# A minibinder against a tRNA-modifying enzyme

A single tryptophan stood among the arginines, loops and nonpolar helical side chains of this site on tRNA-uridine aminocarboxypropyltransferase from Gammaproteobacteria. The sequence used may be one domain of the protein. All structures and binding effects here were computed, not measured, and may be mistaken.

Target: MARQRCSRCKRPISTCLCADIVAATNTWPLVILQDLREATHPLGTARLASLSYSDCLLQTLAVKQDVLPSLPENCVLIYPGDESLPVEELREHSPRPLVFLDASWRRSRKMLYTWPMLQSLPRFSLNAVPVSRYRIRRASEPDALSTLEAIVYTLQELEGRKVTHQRVLQAMDRMIDRQIEHMGADVYQRNYR

Starting binder, 63 residues: MSKELMENLKAYIIFMQGGVSFEKQLKYFSKVPKDDIRKMAEIFSPLFEDYPEYKELLDELLK

In silico complex, binder last:
Amino acid sequence: MARQRCSRCKRPISTCLCADIVAATNTWPLVILQDLREATHPLGTARLASLSYSDCLLQTLAVKQDVLPSLPENCVLIYPGDESLPVEELREHSPRPLVFLDASWRRSRKMLYTWPMLQSLPRFSLNAVPVSRYRIRRASEPDALSTLEAIVYTLQELEGRKVTHQRVLQAMDRMIDRQIEHMGADVYQRNYR
Amino acid sequence: MSKELMENLKAYIIFMQGGVSFEKQLKYFSKVPKDDIRKMAEIFSPLFEDYPEYKELLDELLK
Repeated sequence: MARQRCSRCKRPISTCLCADIVAATNTWPLVILQDLREATHPLGTARLASLSYSDCLLQTLAVKQDVLPSLPENCVLIYPGDESLPVEELREHSPRPLVFLDASWRRSRKMLYTWPMLQSLPRFSLNAVPVSRYRIRRASEPDALSTLEAIVYTLQELEGRKVTHQRVLQAMDRMIDRQIEHMGADVYQRNYR
Repeated sequence: MSKELMENLKAYIIFMQGGVSFEKQLKYFSKVPKDDIRKMAEIFSPLFEDYPEYKELLDELLK
């Protein structure tokens, strides 16, 4: 039986994230291109980002079925790789739309293959990331960030306002904590009752 | 849930969402006690059908 979903966050009511949404203003517009597999992922972070940032468009796409929608003019792709320029270089620019891919690594590569327009975008990446609060990240691993983390750290680098962006990151922490506790409680009910 | 298990679960989520290579995943999680890996597998099992990459790491760690 399909359970009722929240009309705002699209999650099941039992794991609704609306209480975690943080209103945040961003100067650099955001576009998140989400692989369809991620749209219902209980631990996905892209929808929290899209509901928290004032200028953020989330587009969910089925790679084999959908045509890539028109992207805003002058946009750039934030994506790791040796060919990517440091995101810090964008500071010299007027704000431009920032495109992020919300997909597993393998699926993000498939998106680039499927839509060559994405490959033609100027590409930038984070050079270093803050040490994780969970102490599991020892070195800068730009490709080890969730979509929301990549957005937060990119915006902090380009526009400052650290407190605002850290509040969004804290919202992610709360969402993940509740999801893990929910999933753990569910296992206990199945296995011991 | 222990504090250490919760931290390992969060790390696991971040690695999987960030697209970290399988080799790096193994390196980071090889030090986690197998009892904790088993608990993680139970917790994440609802994801395994739709997101088999979650299962692949845990299976290898439990060999």

The binder's first helix lay against target Leu43, Ile176, Ile180 and the loop around Tyr134. Its third helix met target Met183 and Val187, and residues beyond it reached Arg37 and His41. Each step was compared with the baseline, the best design up to that point.

## The end of helix 1 and its loop

Gln17→Met + Gly19→Met was predicted to weaken binding. Binder Gln17 had hydrogen-bonded to the backbone of target Leu43, and methionine traded that bond for nonpolar contact with Leu43, Met172 and Ile176. In the loop, Met19 reached target Tyr79, Trp105 and Ser108, where glycine had only grazed the surface. The lost hydrogen bond may have outweighed these gains, but the mutations were not tested separately.

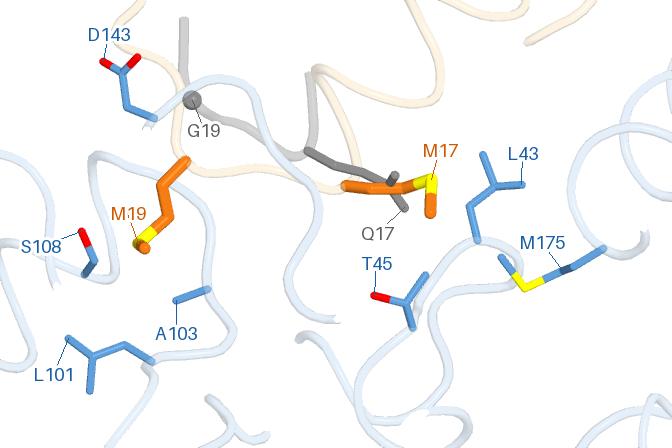
Gln17→Met + Gly19→Met near target Leu43, Leu101, Ser108 and Asp143, with old side chains in gray, new ones in orange and target residues in blue. Each close-up shows one of several predicted models, with close polar atoms joined by dashes; a bond that most other predictions lack is treated as absent in the text.

Gly18→Ile was predicted to impair binding severely. The binder's glycine had sat lightly against target Asp143, Ala144 and Leu145, and the variant could not be placed reliably. A branched side chain probably found no room there, or the loop needed a backbone shape that glycine adopts more easily.

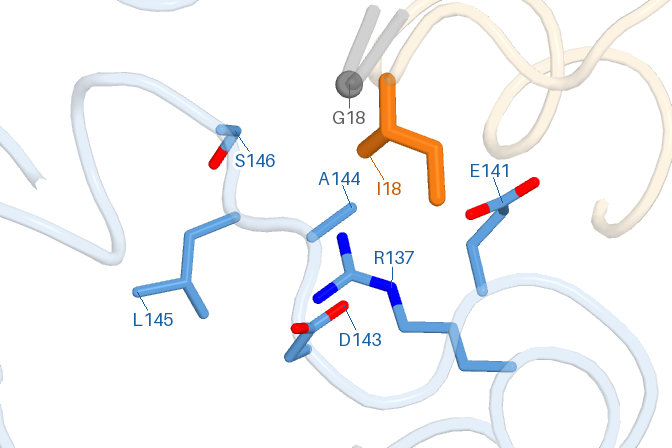
Gly18→Ile beside target Asp143, Ala144, Leu145 and Ser146.

With Ala11→Gln, the modelled interaction got weaker. The binder's methyl group had rested on target Ile136, whereas glutamine lay against Arg135. The longer, polar side chain seemed a poor substitute in this close nonpolar contact.

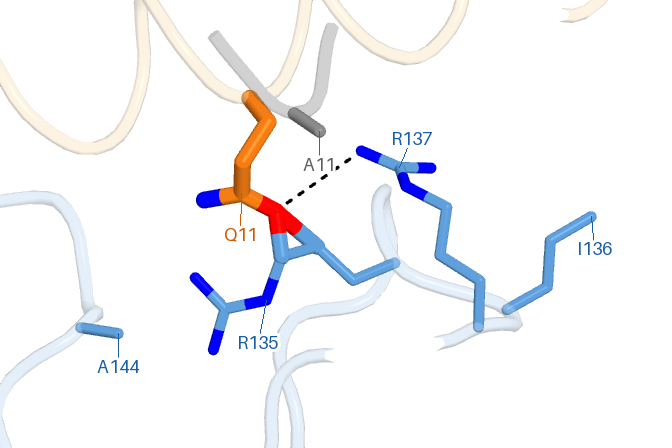
Ala11→Gln with target Arg135, Ile136 and Arg137.

## The flanks and the Asp177 salt bridge

Lys24→Gly + Tyr51→Phe was computed to be unfavorable. Binder Lys24 gave up its salt bridge with target Glu141. Phe51 still touched target His41 but, lacking the hydroxyl, lost the hydrogen bond to the Arg37 backbone. Either loss could have mattered, as could glycine's tendency to loosen a helix.

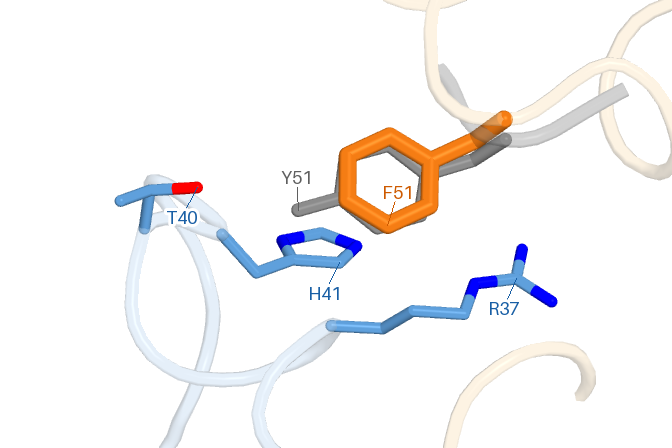
Tyr51→Phe next to target Arg37, Thr40 and His41.

Lys10→Arg + Glu42→Ile left predicted binding about the same. Binder Arg10 kept the lysine's salt bridge with target Asp177 and its contact with Tyr134, while Ile42 met target Val187 as glutamate had. Both replacements appeared to do the same jobs as the originals, and the starting design remained the baseline.

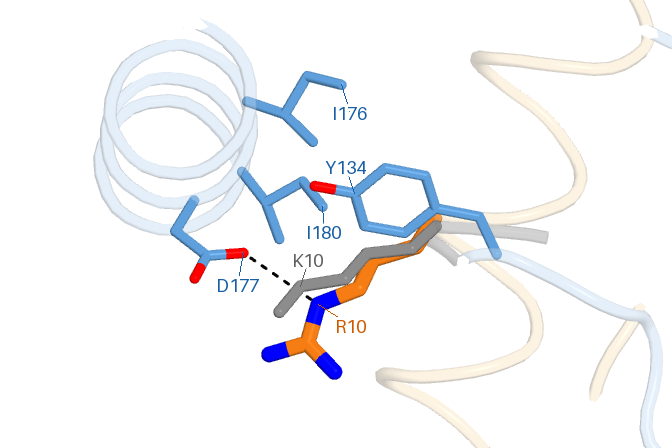
Lys10→Arg among target Tyr134, Ile176, Asp177 and Ile180.

Lys10→Arg + Lys27→His was predicted to improve binding. Arginine again preserved the contacts with target Asp177 and Tyr134, and neither residue at binder position 27 held a lasting contact. Binder Ile43 newly reached target Val187, but the contacts offered no clear explanation for the gain. Both mutations entered the baseline.

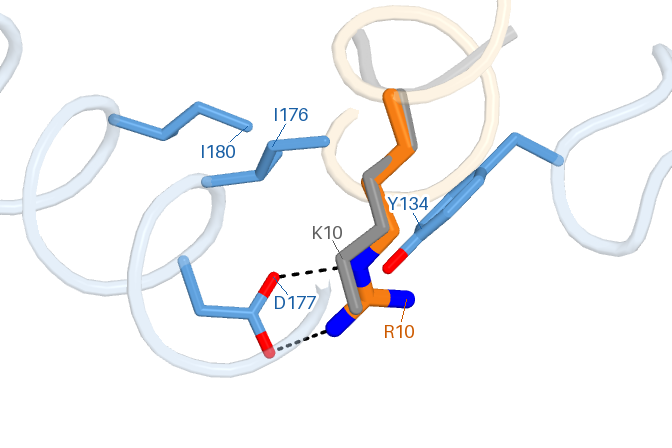
Lys10→Arg with target Asp177 and nearby Tyr134, Ile176 and Ile180.

## Helix 3 and the side of helix 1

Val20→Ala + Glu42→Asp was computed to be roughly neutral and was not kept. Binder Ala20 retained the contact with target Ala144. In the new baseline, binder Glu42 had touched target Val187 and hydrogen-bonded to Arg190 and Asn191, while the shorter aspartate only brushed this helix. Those bonds were apparently dispensable, or were offset by new contacts such as binder Phe15 and Tyr28 against target Arg137.

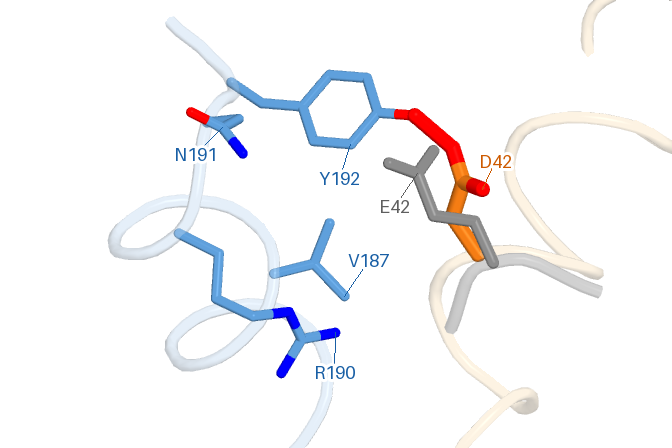
Glu42→Asp facing target Val187, Arg190 and Asn191.

Ala11→Gly + Leu47→Val was predicted to diminish binding sharply. Binder Ala11 had lain against target Arg135 and Ile136, with a hydrogen bond between its backbone and that of Tyr134. Glycine kept only a faint touch on Ile136, whereas Val47 still met target Pro42. The contacts pointed toward position 11, although both replacements favor helices less than the originals and could have shared the blame.

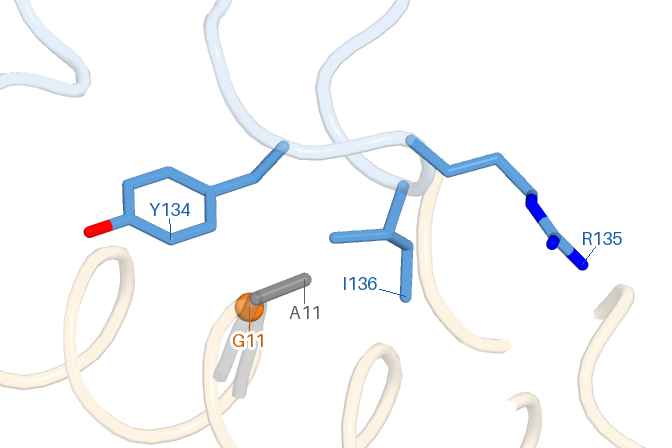
Ala11→Gly beside target Tyr134, Arg135 and Ile136.

Phe15→Val made little difference to the modelled interaction. The binder's ring had touched target Ala144, and valine made no persistent contact, so the ring seemed to contribute little in this pose. Phenylalanine stayed in the baseline.

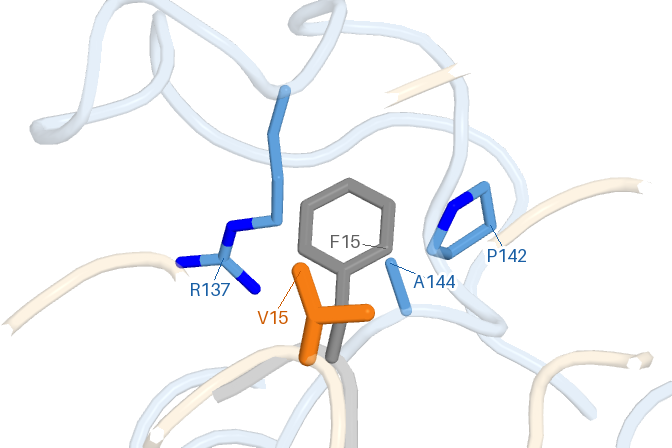
Phe15→Val near target Arg137, Pro142 and Ala144.

Predicted binding also held steady with Ala11→Ser, which was not carried forward. Serine kept the contact with target Ile136, though not those with Tyr134 and Arg135, and binder Tyr28 gained a hydrogen bond to target Glu141. Taken with the glutamine and glycine variants, this suggested that position 11 suited a small side chain.

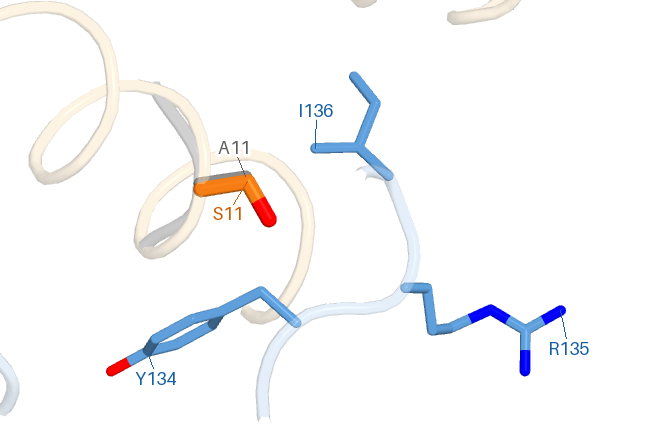
Ala11→Ser with target Tyr134, Arg135 and Ile136.

## Helix 2 and the loop before it

Lys24→Ala + Phe48→Tyr was predicted to strengthen binding. Binder Lys24, by then paired with target Asp143, gave way to an alanine that just skimmed Ile136. Position 48 had no lasting target contact before or after. The pose shifted, bringing binder Phe15 against target Tyr134 and Ile136 and letting Gly18 form a backbone hydrogen bond with target Leu145.

This new seating may have explained the gain, though neither mutation could be credited alone. The Lys24 salt bridge was evidently not essential, and both mutations joined the baseline.

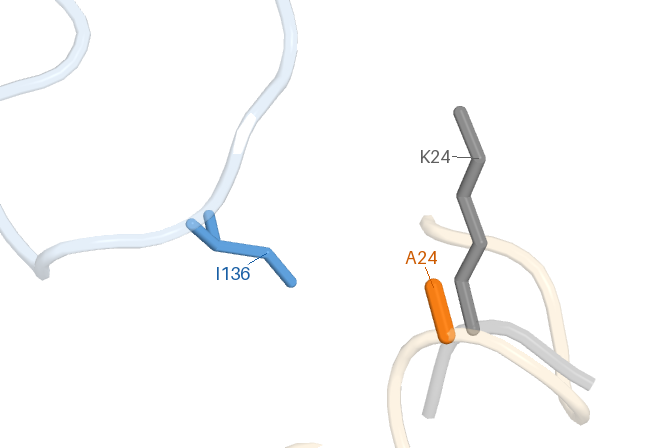
Lys24→Ala near target Ile136, with the two binders superimposed.

Leu9→Lys + Val20→Gly was computed to be strongly unfavorable, and no dependable complex emerged. Binder Leu9 had rested on target Ile180, while Val20 had made only glancing contact with the target loop from Ile136 to Ala144. Putting a charge against a nonpolar surface was a plausible cause, but an extra glycine could also have made the binder's loop too flexible.

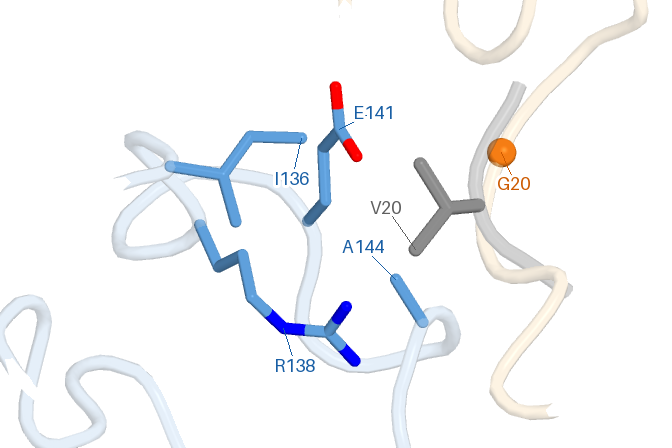
Val20→Gly overlaid on the baseline pose, with target Ile136, Arg138, Glu141 and Ala144.

Gly19→Ile was predicted to boost binding. Glycine had only brushed target Ala144, whereas isoleucine settled against Tyr79, Pro80, Leu101, Trp105 and Ser108. The pose shifted again, and binder Ile14 gained contact with target Ala144, Leu145 and Glu149.

Covering this largely nonpolar patch probably drove the improvement, and the mutation was kept. Methionine had reached part of the same patch in the first step, where any benefit may have been masked by the loss of Gln17 or the different pose.

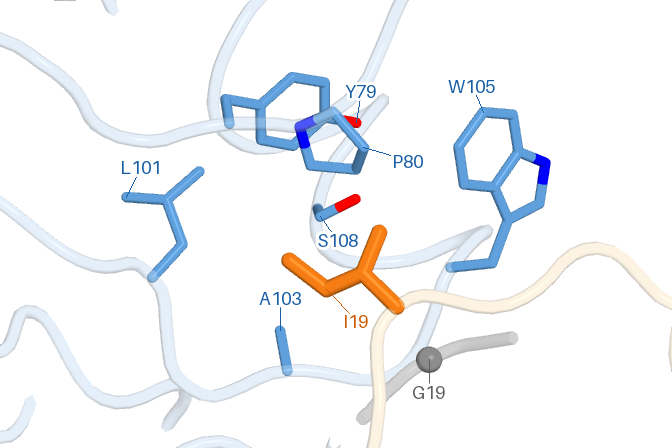
Gly19→Ile among target Tyr79, Pro80, Leu101, Trp105 and Ser108, with the two binders superimposed.

## Around Tyr134, His41 and Trp105

The modelled interaction got much weaker with Ile14→Glu + Tyr51→Asn, which yielded no trustworthy binding arrangement. Binder Ile14 had nestled among target Tyr134, Ala144, Leu145 and Glu149, so glutamate would have brought a negative charge into a mostly nonpolar spot beside another acid. Binder Tyr51 had lain on target His41 and hydrogen-bonded to the backbones of Arg37 and His41, a reach asparagine was unlikely to match. Either change could have been responsible.

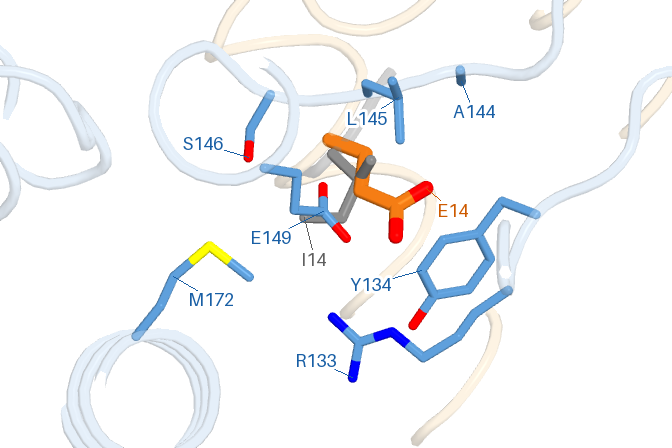
Ile14→Glu overlaid on the baseline pose, with target Tyr134, Ala144, Leu145 and Glu149.

Arg10→Lys + Ile19→Leu was predicted to leave binding essentially unchanged. Lysine maintained the salt bridge with target Asp177 and added contact with Tyr134 and Ile180. Leucine still met target Tyr79, Pro80 and Trp105, though no longer Leu101 or Ser108. Both positions appeared to accept a chemically similar residue, and the baseline was retained.

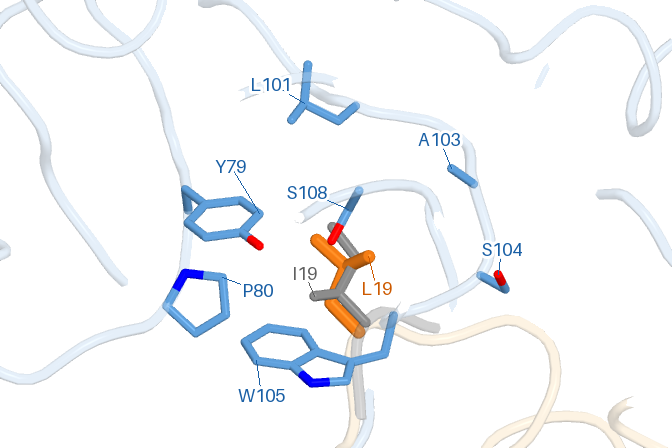
Ile19→Leu with target Tyr79, Pro80, Leu101 and Trp105.

## The interface as a whole

The best design carried Lys10→Arg + Gly19→Ile + Lys24→Ala + Lys27→His + Phe48→Tyr. It was predicted to bind far better than the starting design, and its interface was modelled with confidence.

Final binder: MSKELMENLRAYIIFMQGIVSFEAQLHYFSKVPKDDIRKMAEIFSPLYEDYPEYKELLDELLK

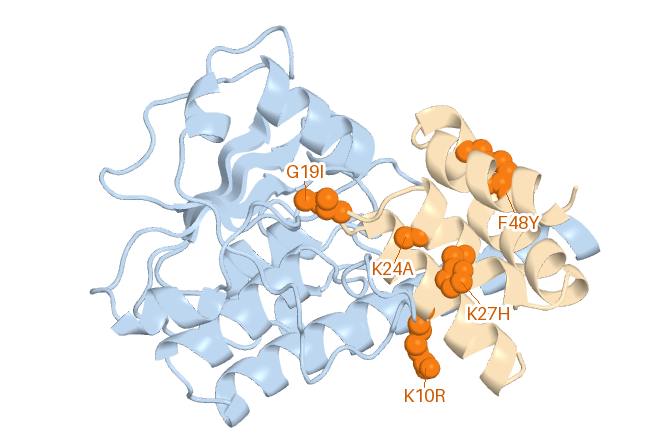
The final complex, with the target in pale blue, the binder in pale orange and side chains that differ from the start as orange spheres.

The predictions favored a nonpolar center, with binder Leu9 and Ile13 on target Ile180, Ile14 between Tyr134 and Leu145, and Ile43 and Phe44 on Met183. Of these, only positions 9 and 14 were varied, each in a pair. The clearest single gain came from a branched nonpolar side chain at binder position 19, against target Tyr79, Pro80 and Trp105. Isoleucine provided it, and leucine appeared to serve as well.

Around that center, the predictions favored lysine or arginine at binder position 10 opposite target Asp177, alanine or serine at 11, and glycine at 18. They also supported keeping the hydrogen-bonding side chains of binder Gln17 and Tyr51 near target His41, though that evidence came from paired mutations. Binder positions 15 and 42 looked tolerant in the poses tested, and position 24 needed no salt bridge.

The changes to avoid, on these predictions, were bulk at binder position 18 and a long polar side chain at 11. Charges at 9 or 14 and new glycines at 11, 20 or 24 also warranted caution, since each appeared only in a pair that was computed to be unfavorable.